# Arabinose 5-Phosphate Isomerase KdsD: Remodelling an Antibody Interface

The target is arabinose 5-phosphate isomerase KdsD from Burkholderiales.

Target sequence: MGRRLLTHVRDVMRRGVDVPQVAQDVSSVALMREMSAKGLGCSAVVNASGELVGIFTDGDLRRCVEAGVDLRSRTAQDVMHARPLTIKPDLLAVAAARMMEEHGITAVLVADDNQRLQGVVHIRDLMRAKVI

Starting antibody, heavy and light variable domains: VH: QVQLVESGGGVVQPGRSLRLSCAASGFLLLAQDIHWVRQAPGKGLEWVAVIISSEGKPSYIESVKGRFTISRDNSKNTLYLQMNSLRVEDTAVYYCALAGSLGSSSGPNWGQGTLVTVSS VL: DVVMTQSPLSLAVTLGQPASISCRSTQSPQDNGWQRYRNWFQQRPGQSPRRLIYKDSKRASGVPDRFSGSESGTDFTLKISRVEAEDVGLYYCMQDGPTSWTFGQGTKVEIK

This is the structural model for those sequences.
Amino acid sequence: MGRRLLTHVRDVMRRGVDVPQVAQDVSSVALMREMSAKGLGCSAVVNASGELVGIFTDGDLRRCVEAGVDLRSRTAQDVMHARPLTIKPDLLAVAAARMMEEHGITAVLVADDNQRLQGVVHIRDLMRAKVI
Amino acid sequence: QVQLVESGGGVVQPGRSLRLSCAASGFLLLAQDIHWVRQAPGKGLEWVAVIISSEGKPSYIESVKGRFTISRDNSKNTLYLQMNSLRVEDTAVYYCALAGSLGSSSGPNWGQGTLVTVSS
Amino acid sequence: DVVMTQSPLSLAVTLGQPASISCRSTQSPQDNGWQRYRNWFQQRPGQSPRRLIYKDSKRASGVPDRFSGSESGTDFTLKISRVEAEDVGLYYCMQDGPTSWTFGQGTKVEIK
Repeated sequence: MGRRLLTHVRDVMRRGVDVPQVAQDVSSVALMREMSAKGLGCSAVVNASGELVGIFTDGDLRRCVEAGVDLRSRTAQDVMHARPLTIKPDLLAVAAARMMEEHGITAVLVADDNQRLQGVVHIRDLMRAKVI
Repeated sequence: QVQLVESGGGVVQPGRSLRLSCAASGFLLLAQDIHWVRQAPGKGLEWVAVIISSEGKPSYIESVKGRFTISRDNSKNTLYLQMNSLRVEDTAVYYCALAGSLGSSSGPNWGQGTLVTVSS
Repeated sequence: DVVMTQSPLSLAVTLGQPASISCRSTQSPQDNGWQRYRNWFQQRPGQSPRRLIYKDSKRASGVPDRFSGSESGTDFTLKISRVEAEDVGLYYCMQDGPTSWTFGQGTKVEIK
């Protein structure tokens, strides 16, 4: 399938306002609102220059609740996983699919060589683009 | 402020066990990938183990598989390394270390270390 | 199996002169869609390691701007533009991965 060989992460990724993201200093409540609003089961956490500094997922939320963490008193920076998995926008979209399968995840953040957040790819985006 | 404090080292005979602790303060340990790294006297740094925050799945350097177990107690904000069937080559200073940056905080990502000496 | 080859293993430098330490990884920073970050650590005599460079080229807080990191493919380099007496010690490169870290052998930096 010729078009699948030409499909890159940047061609299928969500961009701009469709990317779940918050500043690192926002409340955990605001973080959870962003996650709900975008509906991808995760949110990126960025600094003031747009650099990716973390990720927070539905699984992370569950673990916080199980551990008795008071989310109301915490910020995104406090609860985020500070080493997010990422993929570069110029890779083939099939690499994103492979990454999702290998790690049992349904979304992956897209960042450039300068660790700036560029977007997010969800498994539904890959299905819509007929990459998988 | 971010702090990691290792404890539980000591002198033990080969074949015995020790449990190391890494107490974290200033951040939530459950959110981070925390690694054990060791340094034998006069030698370089050697990665030992990690517990991945999102999955809780451990990974180990081959030489300690089956003998060492990494674990955490999220309610106590503490990481552990259970070391069984200790060998002389396990003699080292053991550090716990953070995998990533803690946002704008850039305090020490390494503890001060705890010495394990395995000798007869 | 990932191997990190660090060179030189020992470096004697005149105060005020530049120094350069390199690392080469047997594994690409982009492998099967994974992005790996490269790091540099300093260990002064009798101390724990401290982070100098993270995410390939970013200086950690409190690290002087005479330290810089760069990368090209599987090669990455720490440069000290003007060596000072306090720069004596061991330097380690490290490449992270999803389930492990790999350290170079270390470089001892001395003032001659």

All the structures and binding effects described here come from a structure prediction model; none was measured in a laboratory.

## CDR-H3 and CDR-L1

The first candidate carries heavy G100K/L102I, both in CDR-H3. In the starting design, the first current lead, heavy Gly100 has no lasting contact with the target and heavy Leu102 only grazes the target's Gln77. Model output for heavy G100K/L102I: essentially unaltered binding to the target. The lead stays as it was. Lys100 now lies against the target's Ala82 and Arg83, while Ile102 still only grazes Gln77. Lysine's positive charge beside Arg83 may cancel what its longer chain gains.

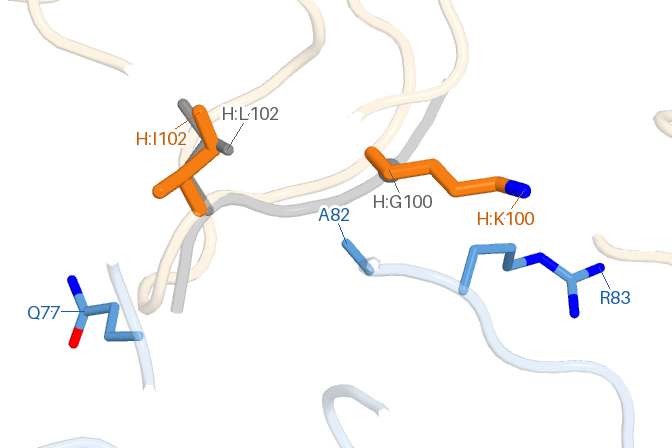
Heavy G100K and L102I near the target's Gln77, Ala82 and Arg83, with the old side chains in gray, the new ones in orange and the target's residues in blue. Throughout, dashed lines are the polar contacts of just the one model drawn; the text goes by what most predictions agree on, which may be fewer bonds.

The next candidate joins heavy L28D/G103A to light G33W/D96V. Heavy Leu28, in CDR-H1, rests on the target's Val69, Arg74 and Val79. Heavy Gly103 lightly meets Gln24, Gln77 and Met80, and light Gly33 lightly meets Thr86 and Met99. Light Asp96, in CDR-L3, forms a salt bridge with Arg83. This variant should bind the target far less tightly than the current lead, so it is set aside. The model places none of the new side chains reliably. Valine has no charge to offer Arg83, one possible reason among four simultaneous swaps.

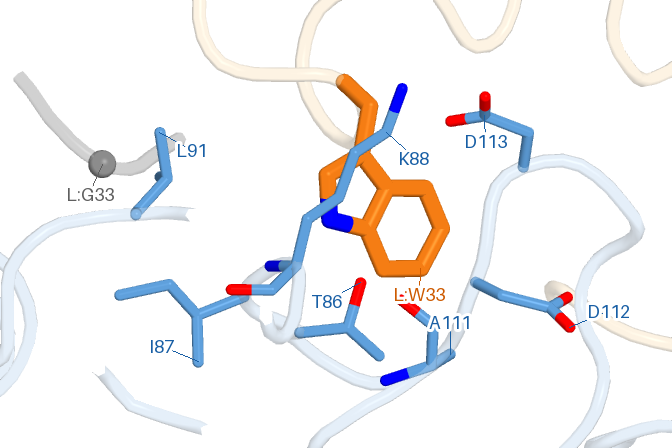
Light G33W, laid onto the earlier design's pose, near the target's Thr86, Ile87, Lys88, Leu91, Ala111, Asp112 and Asp113.

Heavy G100T and light Y37W come next. Heavy Gly100 is still without a lasting contact, and light Tyr37, in CDR-L1, stacks against the target's Arg83. Were the binder to take on both swaps, the predicted result would be an improvement in binding, and this candidate becomes the current lead. Thr100 lightly meets Ala82 and Arg83, while Trp37 covers Arg83 and also reaches Gln115. Tryptophan's larger aromatic surface probably helps, though the two swaps are not separated.

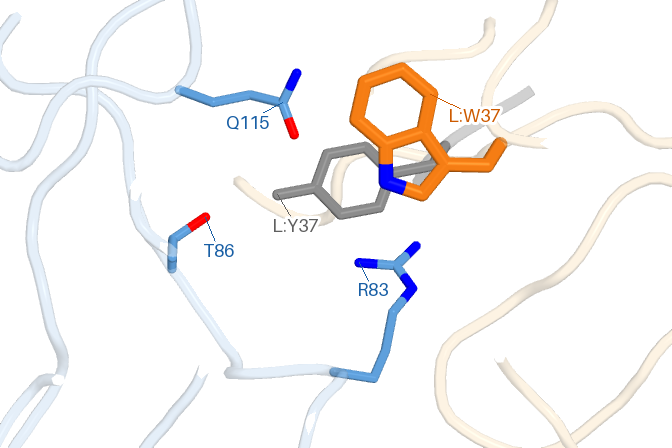
Light Y37W near the target's Arg83, Thr86 and Gln115.

## CDR-H1 and Its Neighbours

Heavy D33W/E55D alters CDR-H1 and CDR-H2. Heavy Asp33 hydrogen-bonds to the target's His81 and lies against it; heavy Glu55 rests on His103. The interface after this double swap is plausibly less stable, by the model's estimate, and the lead is kept. Trp33 retains both the hydrogen bond and the contact with His81, but Asp55 only skims His103. Aspartate's shorter side chain may account for that weaker contact.

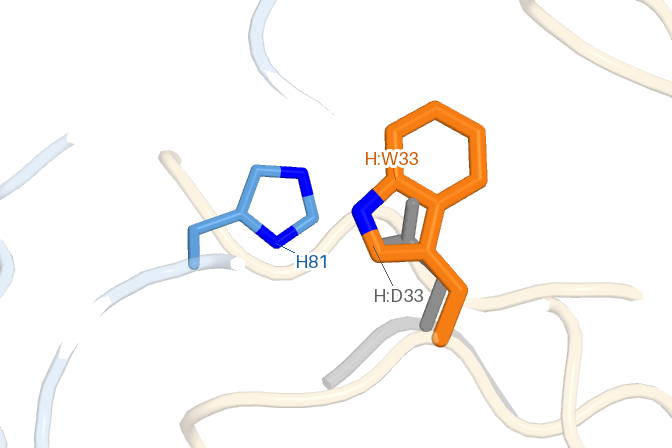
Heavy D33W near the target's His81.

Another candidate combines heavy L28F/S54V with light G33D/D96E. Heavy Leu28 rests on the target's Val69, Arg74 and Val79, and heavy Ser54 hydrogen-bonds to Arg63 through its backbone. Light Gly33 skims Thr86, Ile87, Leu91 and Met99, and light Asp96 holds its salt bridge with Arg83. Model output for this combination: severely impaired binding to the target. The lead is unchanged, and the new contacts cannot be read with confidence. Light Asp33 would set a charge near the nonpolar Ile87, Leu91 and Met99, a plausible contributor.

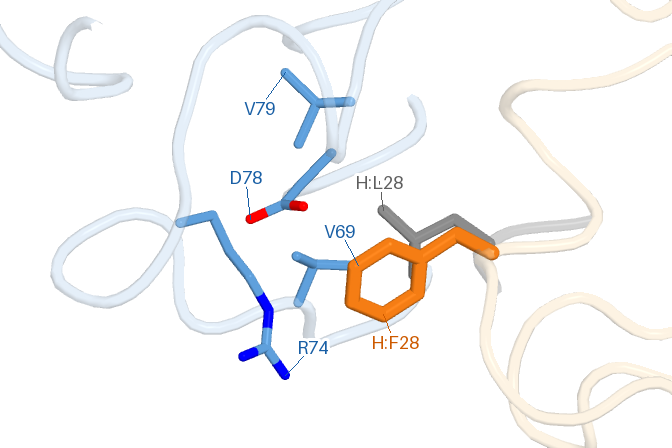
Heavy L28F near the target's Val69, Arg74, Asp78 and Val79.

Heavy L30V/A31E/D33R is paired with light P98V. Heavy Leu30 rests on the target's Cys64, heavy Ala31 on Val79, and heavy Asp33 hydrogen-bonds to His81. Light Pro98 lightly touches His103. The variant should bind the target far less tightly than the current lead, which remains in place. No dependable arrangement emerges for the new residues. Replacing a negative side chain with a positive one at heavy 33 may disrupt the His81 contact, but the swaps cannot be told apart.

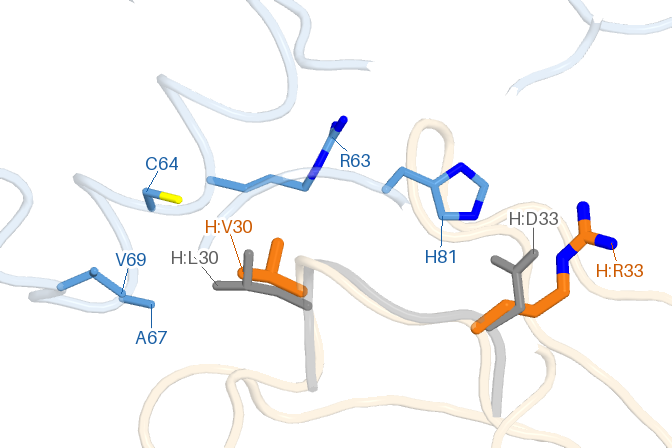
Heavy D33R and L30V, laid onto the earlier design's pose, near the target's Arg63, Cys64, Ala67, Val69 and His81.

Heavy L28P and light P98L follow. Heavy Leu28 again covers the target's Val69, Arg74 and Val79, and light Pro98 brushes His103. Were the binder to take on both, the predicted result would be a large loss of binding; neither is carried forward. The model settles on no trustworthy position for either residue. Proline is smaller than leucine and may leave part of the Val69 and Val79 surface uncovered.

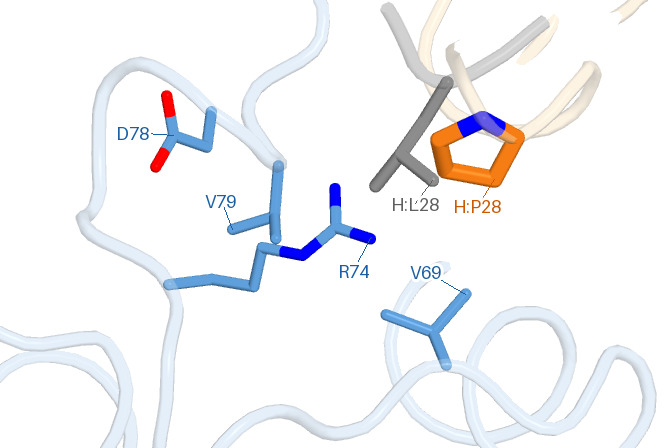
Heavy L28P near the target's Val69, Arg74, Asp78 and Val79.

In the next candidate, heavy L28D accompanies light N32Y. Heavy Leu28 has the same three partners, while light Asn32 makes slight contact with the target's Leu91 and Met99. The interface after these swaps is predicted to be far less stable, and the lead stands. Yet Asp28 gains a salt bridge with Arg74, Tyr32 lies against Ala95 and Met99, and the hydrogen bond to His81 passes from heavy Ser53 to heavy Ser54. Perhaps the new bridge does not repay the lost nonpolar contact with Val69 and Val79.

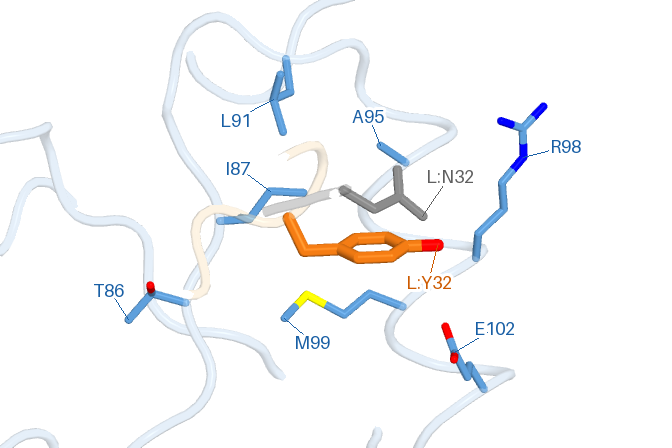
Light N32Y near the target's Thr86, Ile87, Leu91, Ala95, Arg98, Met99 and Glu102.

Heavy L30R/E55T replaces Leu30, which sits on the target's Cys64, and Glu55, which rests on His103. Model output for this pair: strongly impaired binding to the target. The lead does not change, and the predicted contacts are too uncertain to interpret. Arginine at heavy 30 would bring positive charge near the target's own Arg63, a likely source of repulsion.

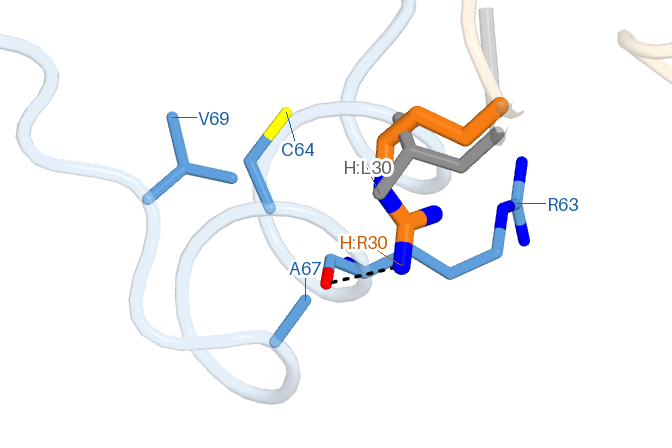
Heavy L30R near the target's Arg63, Cys64, Ala67 and Val69.

## CDR-H2 and the Arg63 Region

Heavy S53V/S54R changes two neighbours in CDR-H2. Heavy Ser53 hydrogen-bonds to the target's His81, and the backbone of heavy Ser54 to Arg63. This variant should bind the target more tightly than the current lead, and it takes over that role. Val53 makes light contact with Asp60, Arg63 and His81; Arg54 does so with Ile55, Thr57, Asp60, Arg63, His81 and Ile105. The side chain of heavy Gln32 gains hydrogen bonds to the backbone of Met80 and Ala82. Those new bonds may outweigh the ones given up at 53 and 54.

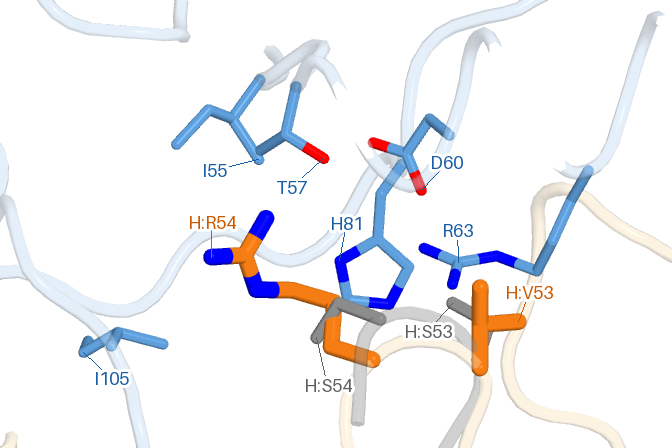
Heavy S54R and S53V near the target's Ile55, Thr57, Asp60, Arg63, His81 and Ile105.

Heavy A31N/A99F/S101N is combined with light N32L. Heavy Ala31 only skims the target's Val79, Met80 and His81, and heavy Ala99 and Ser101 have no stable partner. Light Asn32 lightly touches Ile87, Ala95, Arg98, Met99 and Glu102. Were the binder to take on all four, the predicted result would be an improvement in binding, and this candidate becomes the current lead. Asn31 lies against Asp60 and hydrogen-bonds to Arg63 and the backbone of Val79. Phe99 covers Arg83, while Asn101 contacts Val53 and hydrogen-bonds to the backbone of Val53 and Ala82. Light Leu32 touches Leu91, Ala95 and Met99 slightly. Heavy Leu30 gains contact with Arg63, though heavy Leu28 loses Val79. Asparagine's polar amide allows side-chain hydrogen bonds that alanine cannot make at 31, a likely but unisolated benefit.

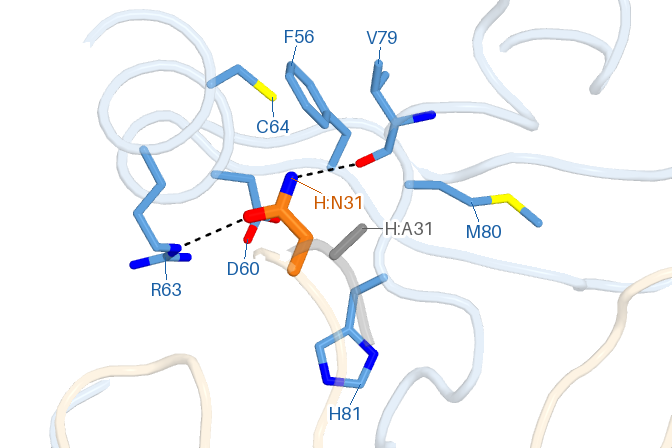
Heavy A31N near the target's Phe56, Asp60, Arg63, Cys64, Val79, Met80 and His81.

Heavy N31Q and light D96E each lengthen a side chain by one carbon. Heavy Asn31 bonds to the target's Arg63 and the Val79 backbone and lies against Asp60; light Asp96 bridges to Arg83. The interface after both swaps is predicted to be far less stable, and the lead is retained. Gln31 keeps the Val79 bond, gains one to Asp60 and touches Cys64, but loses its bond to Arg63. Glu96 preserves the salt bridge. Heavy Leu28 regains Val79 as heavy Val53 leaves Arg63. These modest changes do not explain so large a predicted loss.

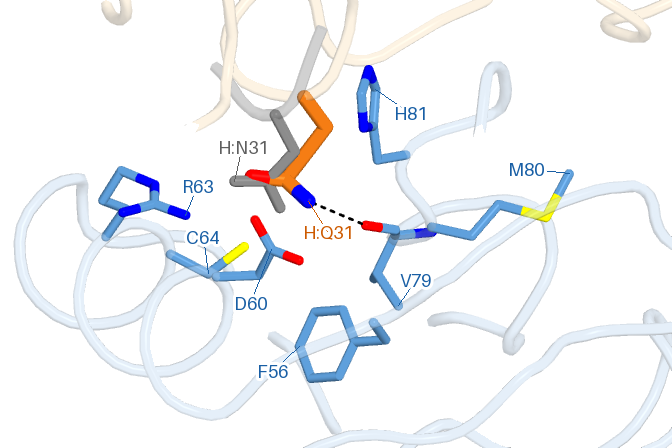
Heavy N31Q near the target's Phe56, Asp60, Arg63, Cys64, Val79, Met80 and His81.

Heavy L28E/T100R replaces Leu28, which covers the target's Val69 and Arg74, and Thr100, which grazes Ala82. Model output for this pair: severely impaired binding to the target. It is not adopted. Glu28 forms a salt bridge with Arg74, touches Val69 and Asp78, and shares a backbone-to-backbone hydrogen bond with Asp78. Arg100 bonds to the Gln77 backbone, while heavy Asn101 loses its bond to the Val53 backbone. Glutamate's negative charge beside Asp78 may be unfavourable despite the bridge.

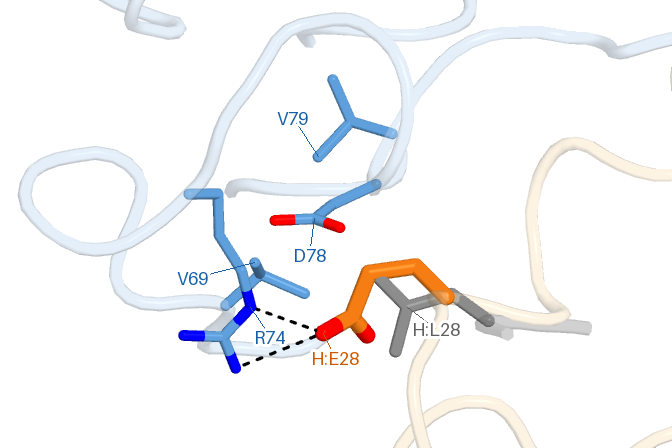
Heavy L28E near the target's Val69, Arg74, Asp78 and Val79.

Heavy N31L is tried with light L32W/G33M/D96Q. Heavy Asn31 has its contacts with the target's Asp60, Arg63 and Val79; light Leu32 skims Leu91, Ala95 and Met99; light Gly33 skims Thr86, Ile87, Leu91 and Met99; light Asp96 bridges to Arg83. The variant should bind the target far less tightly than the current lead, which is kept. The whole pose shifts. Leu31 touches Asp60, Cys64 and Val79, with a backbone hydrogen bond to His81. Trp32 meets Ala95 and Arg98, Met33 meets Glu102, and Gln96 scarcely reaches Arg83. Heavy Leu28 regains Val79, and heavy Arg54 bridges to Asp60 but crowds the like-charged Arg63. Heavy Leu30 loses Cys64, heavy Asp33 its bond to His81, and heavy Val53 its contact with Arg63. Neutral glutamine cannot replace the Asp96 salt bridge, one possible cause among several.

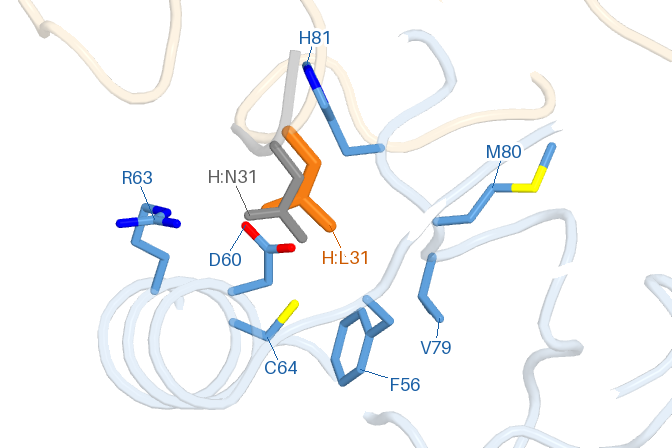
Heavy N31L near the target's Phe56, Asp60, Arg63, Cys64, Val79, Met80 and His81.

## CDR-L1 and CDR-L2

Light Q35N/K58N changes a residue in each loop. Light Gln35 lies against the target's Thr86 and makes backbone hydrogen bonds to Arg83 and to the Thr86 backbone; light Lys58 forms a salt bridge with Glu51. Were the binder to take on both, the predicted result would be about the same binding, so the lead stays. Asn35 keeps those contacts, touches Leu85, and adds side-chain bonds to Arg83 and to the backbone of Pro84 and Thr86. Asn58 has no stable partner, and heavy Glu55 gains a hydrogen bond to His103. The added polar contacts may offset the lost charge pair.

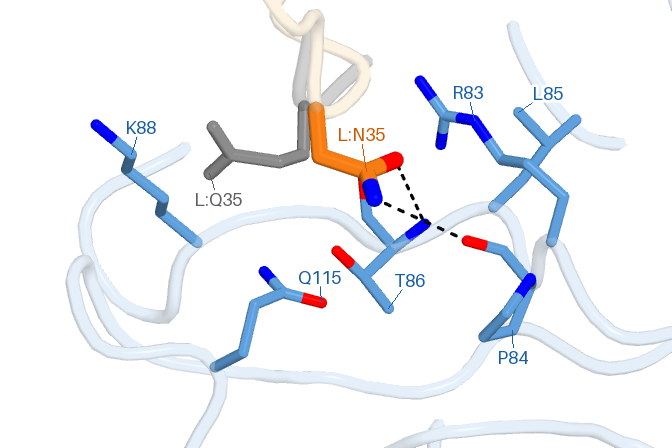
Light Q35N near the target's Arg83, Pro84, Leu85, Thr86, Lys88 and Gln115.

Light W34N/Q35N keeps one of those swaps and adds its neighbour. Light Trp34 covers the target's Leu85, Ile87, Met99, His103, Ile105 and Val108 and hydrogen-bonds to His103; light Gln35 has its Arg83 and Thr86 contacts. The interface after this pair is plausibly less stable, according to the model, and the lead holds. Asn34 bonds instead to Gln115 and the Asp112 backbone. Asn35 keeps its backbone bond to Arg83, touches Leu85 and bonds through its side chain to the Thr86 backbone. On the heavy chain, Asn31 gains a backbone bond to His81, Arg54 a salt bridge with Asp60, and Glu55 a bond to His103, but Asp33 loses His81 and Asn101 loses the Val53 and Ala82 backbones. Small, polar asparagine probably cannot cover the nonpolar surface that tryptophan did.

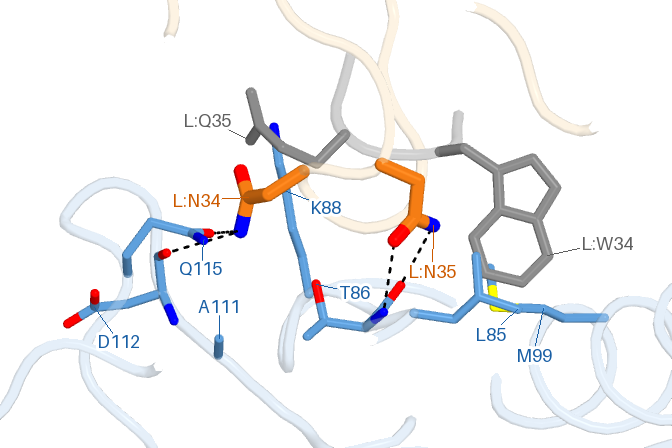
Light W34N and Q35N, with the old binder laid onto the new pose, near the target's Leu85, Thr86, Lys88, Met99, Ala111, Asp112 and Gln115.

Heavy L30I/N31Y is combined with light L32W/K55T. Heavy Leu30 rests on the target's Arg63 and Cys64, and heavy Asn31 contacts Asp60, Arg63 and Val79. Light Leu32 skims Leu91, Ala95 and Met99, and light Lys55 lies against Gln115. Model output for this combination: severely impaired binding to the target. The lead is unchanged, and no new contact is clear enough to trust. Tyrosine's bulk in place of compact Asn31 may be poorly accommodated.

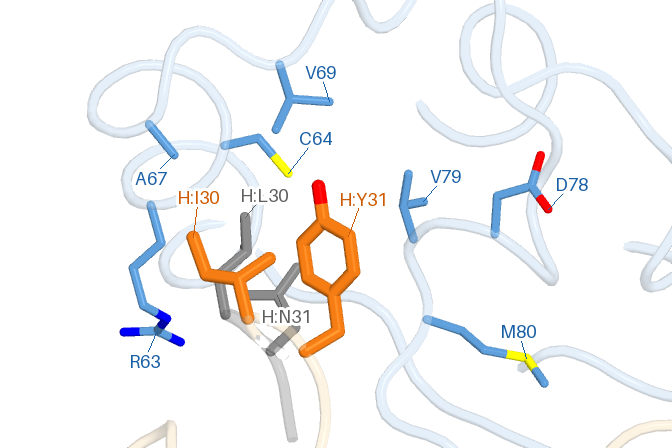
Heavy N31Y and L30I near the target's Arg63, Cys64, Ala67, Val69, Asp78, Val79 and Met80.

## The Best Predicted Complex

The best design overall is the candidate that introduced heavy A31N/A99F/S101N with light N32L, on top of heavy G100T/S53V/S54R and light Y37W. Its predicted binding is far better than the start's, and the model is confident of its interface.

Final sequence, heavy and light variable domains: VH: QVQLVESGGGVVQPGRSLRLSCAASGFLLLNQDIHWVRQAPGKGLEWVAVIIVREGKPSYIESVKGRFTISRDNSKNTLYLQMNSLRVEDTAVYYCALFTNLGSSSGPNWGQGTLVTVSS VL: DVVMTQSPLSLAVTLGQPASISCRSTQSPQDLGWQRWRNWFQQRPGQSPRRLIYKDSKRASGVPDRFSGSESGTDFTLKISRVEAEDVGLYYCMQDGPTSWTFGQGTKVEIK

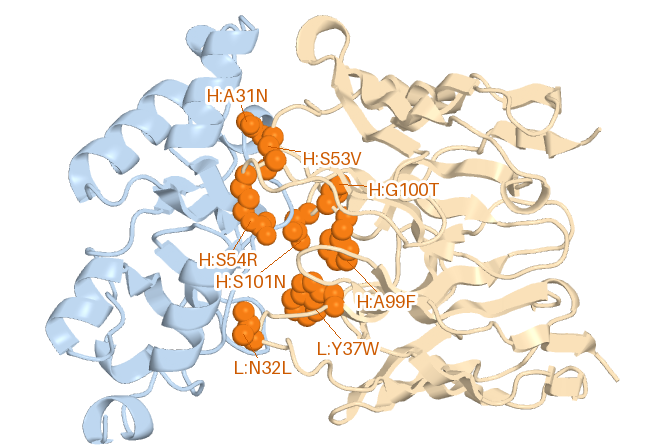
The whole final complex, with the target in pale blue, the binder in pale orange and the side chains that differ from the start as orange spheres.

## What This Target Wants from a Binder

The predictions favor leucine at heavy 28 and 30, facing Val69 and Arg74, and Arg63 and Cys64. Every replacement tried there accompanies a large predicted loss, including acidic residues at 28 that bridge to Arg74, although other swaps were always present. Compact, polar asparagine is favored at heavy 31, where glutamine, leucine and tyrosine all appear in poor combinations. Aspartate at heavy 33 suits His81 better than the tryptophan or arginine combinations.

Valine and arginine at heavy 53 and 54 improve the prediction together, as do Phe99 and Asn101 alongside Asn31 and light Leu32; their separate shares are unknown.

On the light chain, the predictions favor a broad aromatic residue at 34 over the nonpolar patch around Ile87 and Met99, and tryptophan at 37 against Arg83 and Gln115. Aspartate at 96 pairs with Arg83; uncharged replacements are best avoided, and even glutamate appears only in poor combinations. Glycine at 33 is safest left alone, since larger residues there always accompany large predicted losses. Positions 35 and 58 look more forgiving: asparagine at both leaves predicted binding about the same.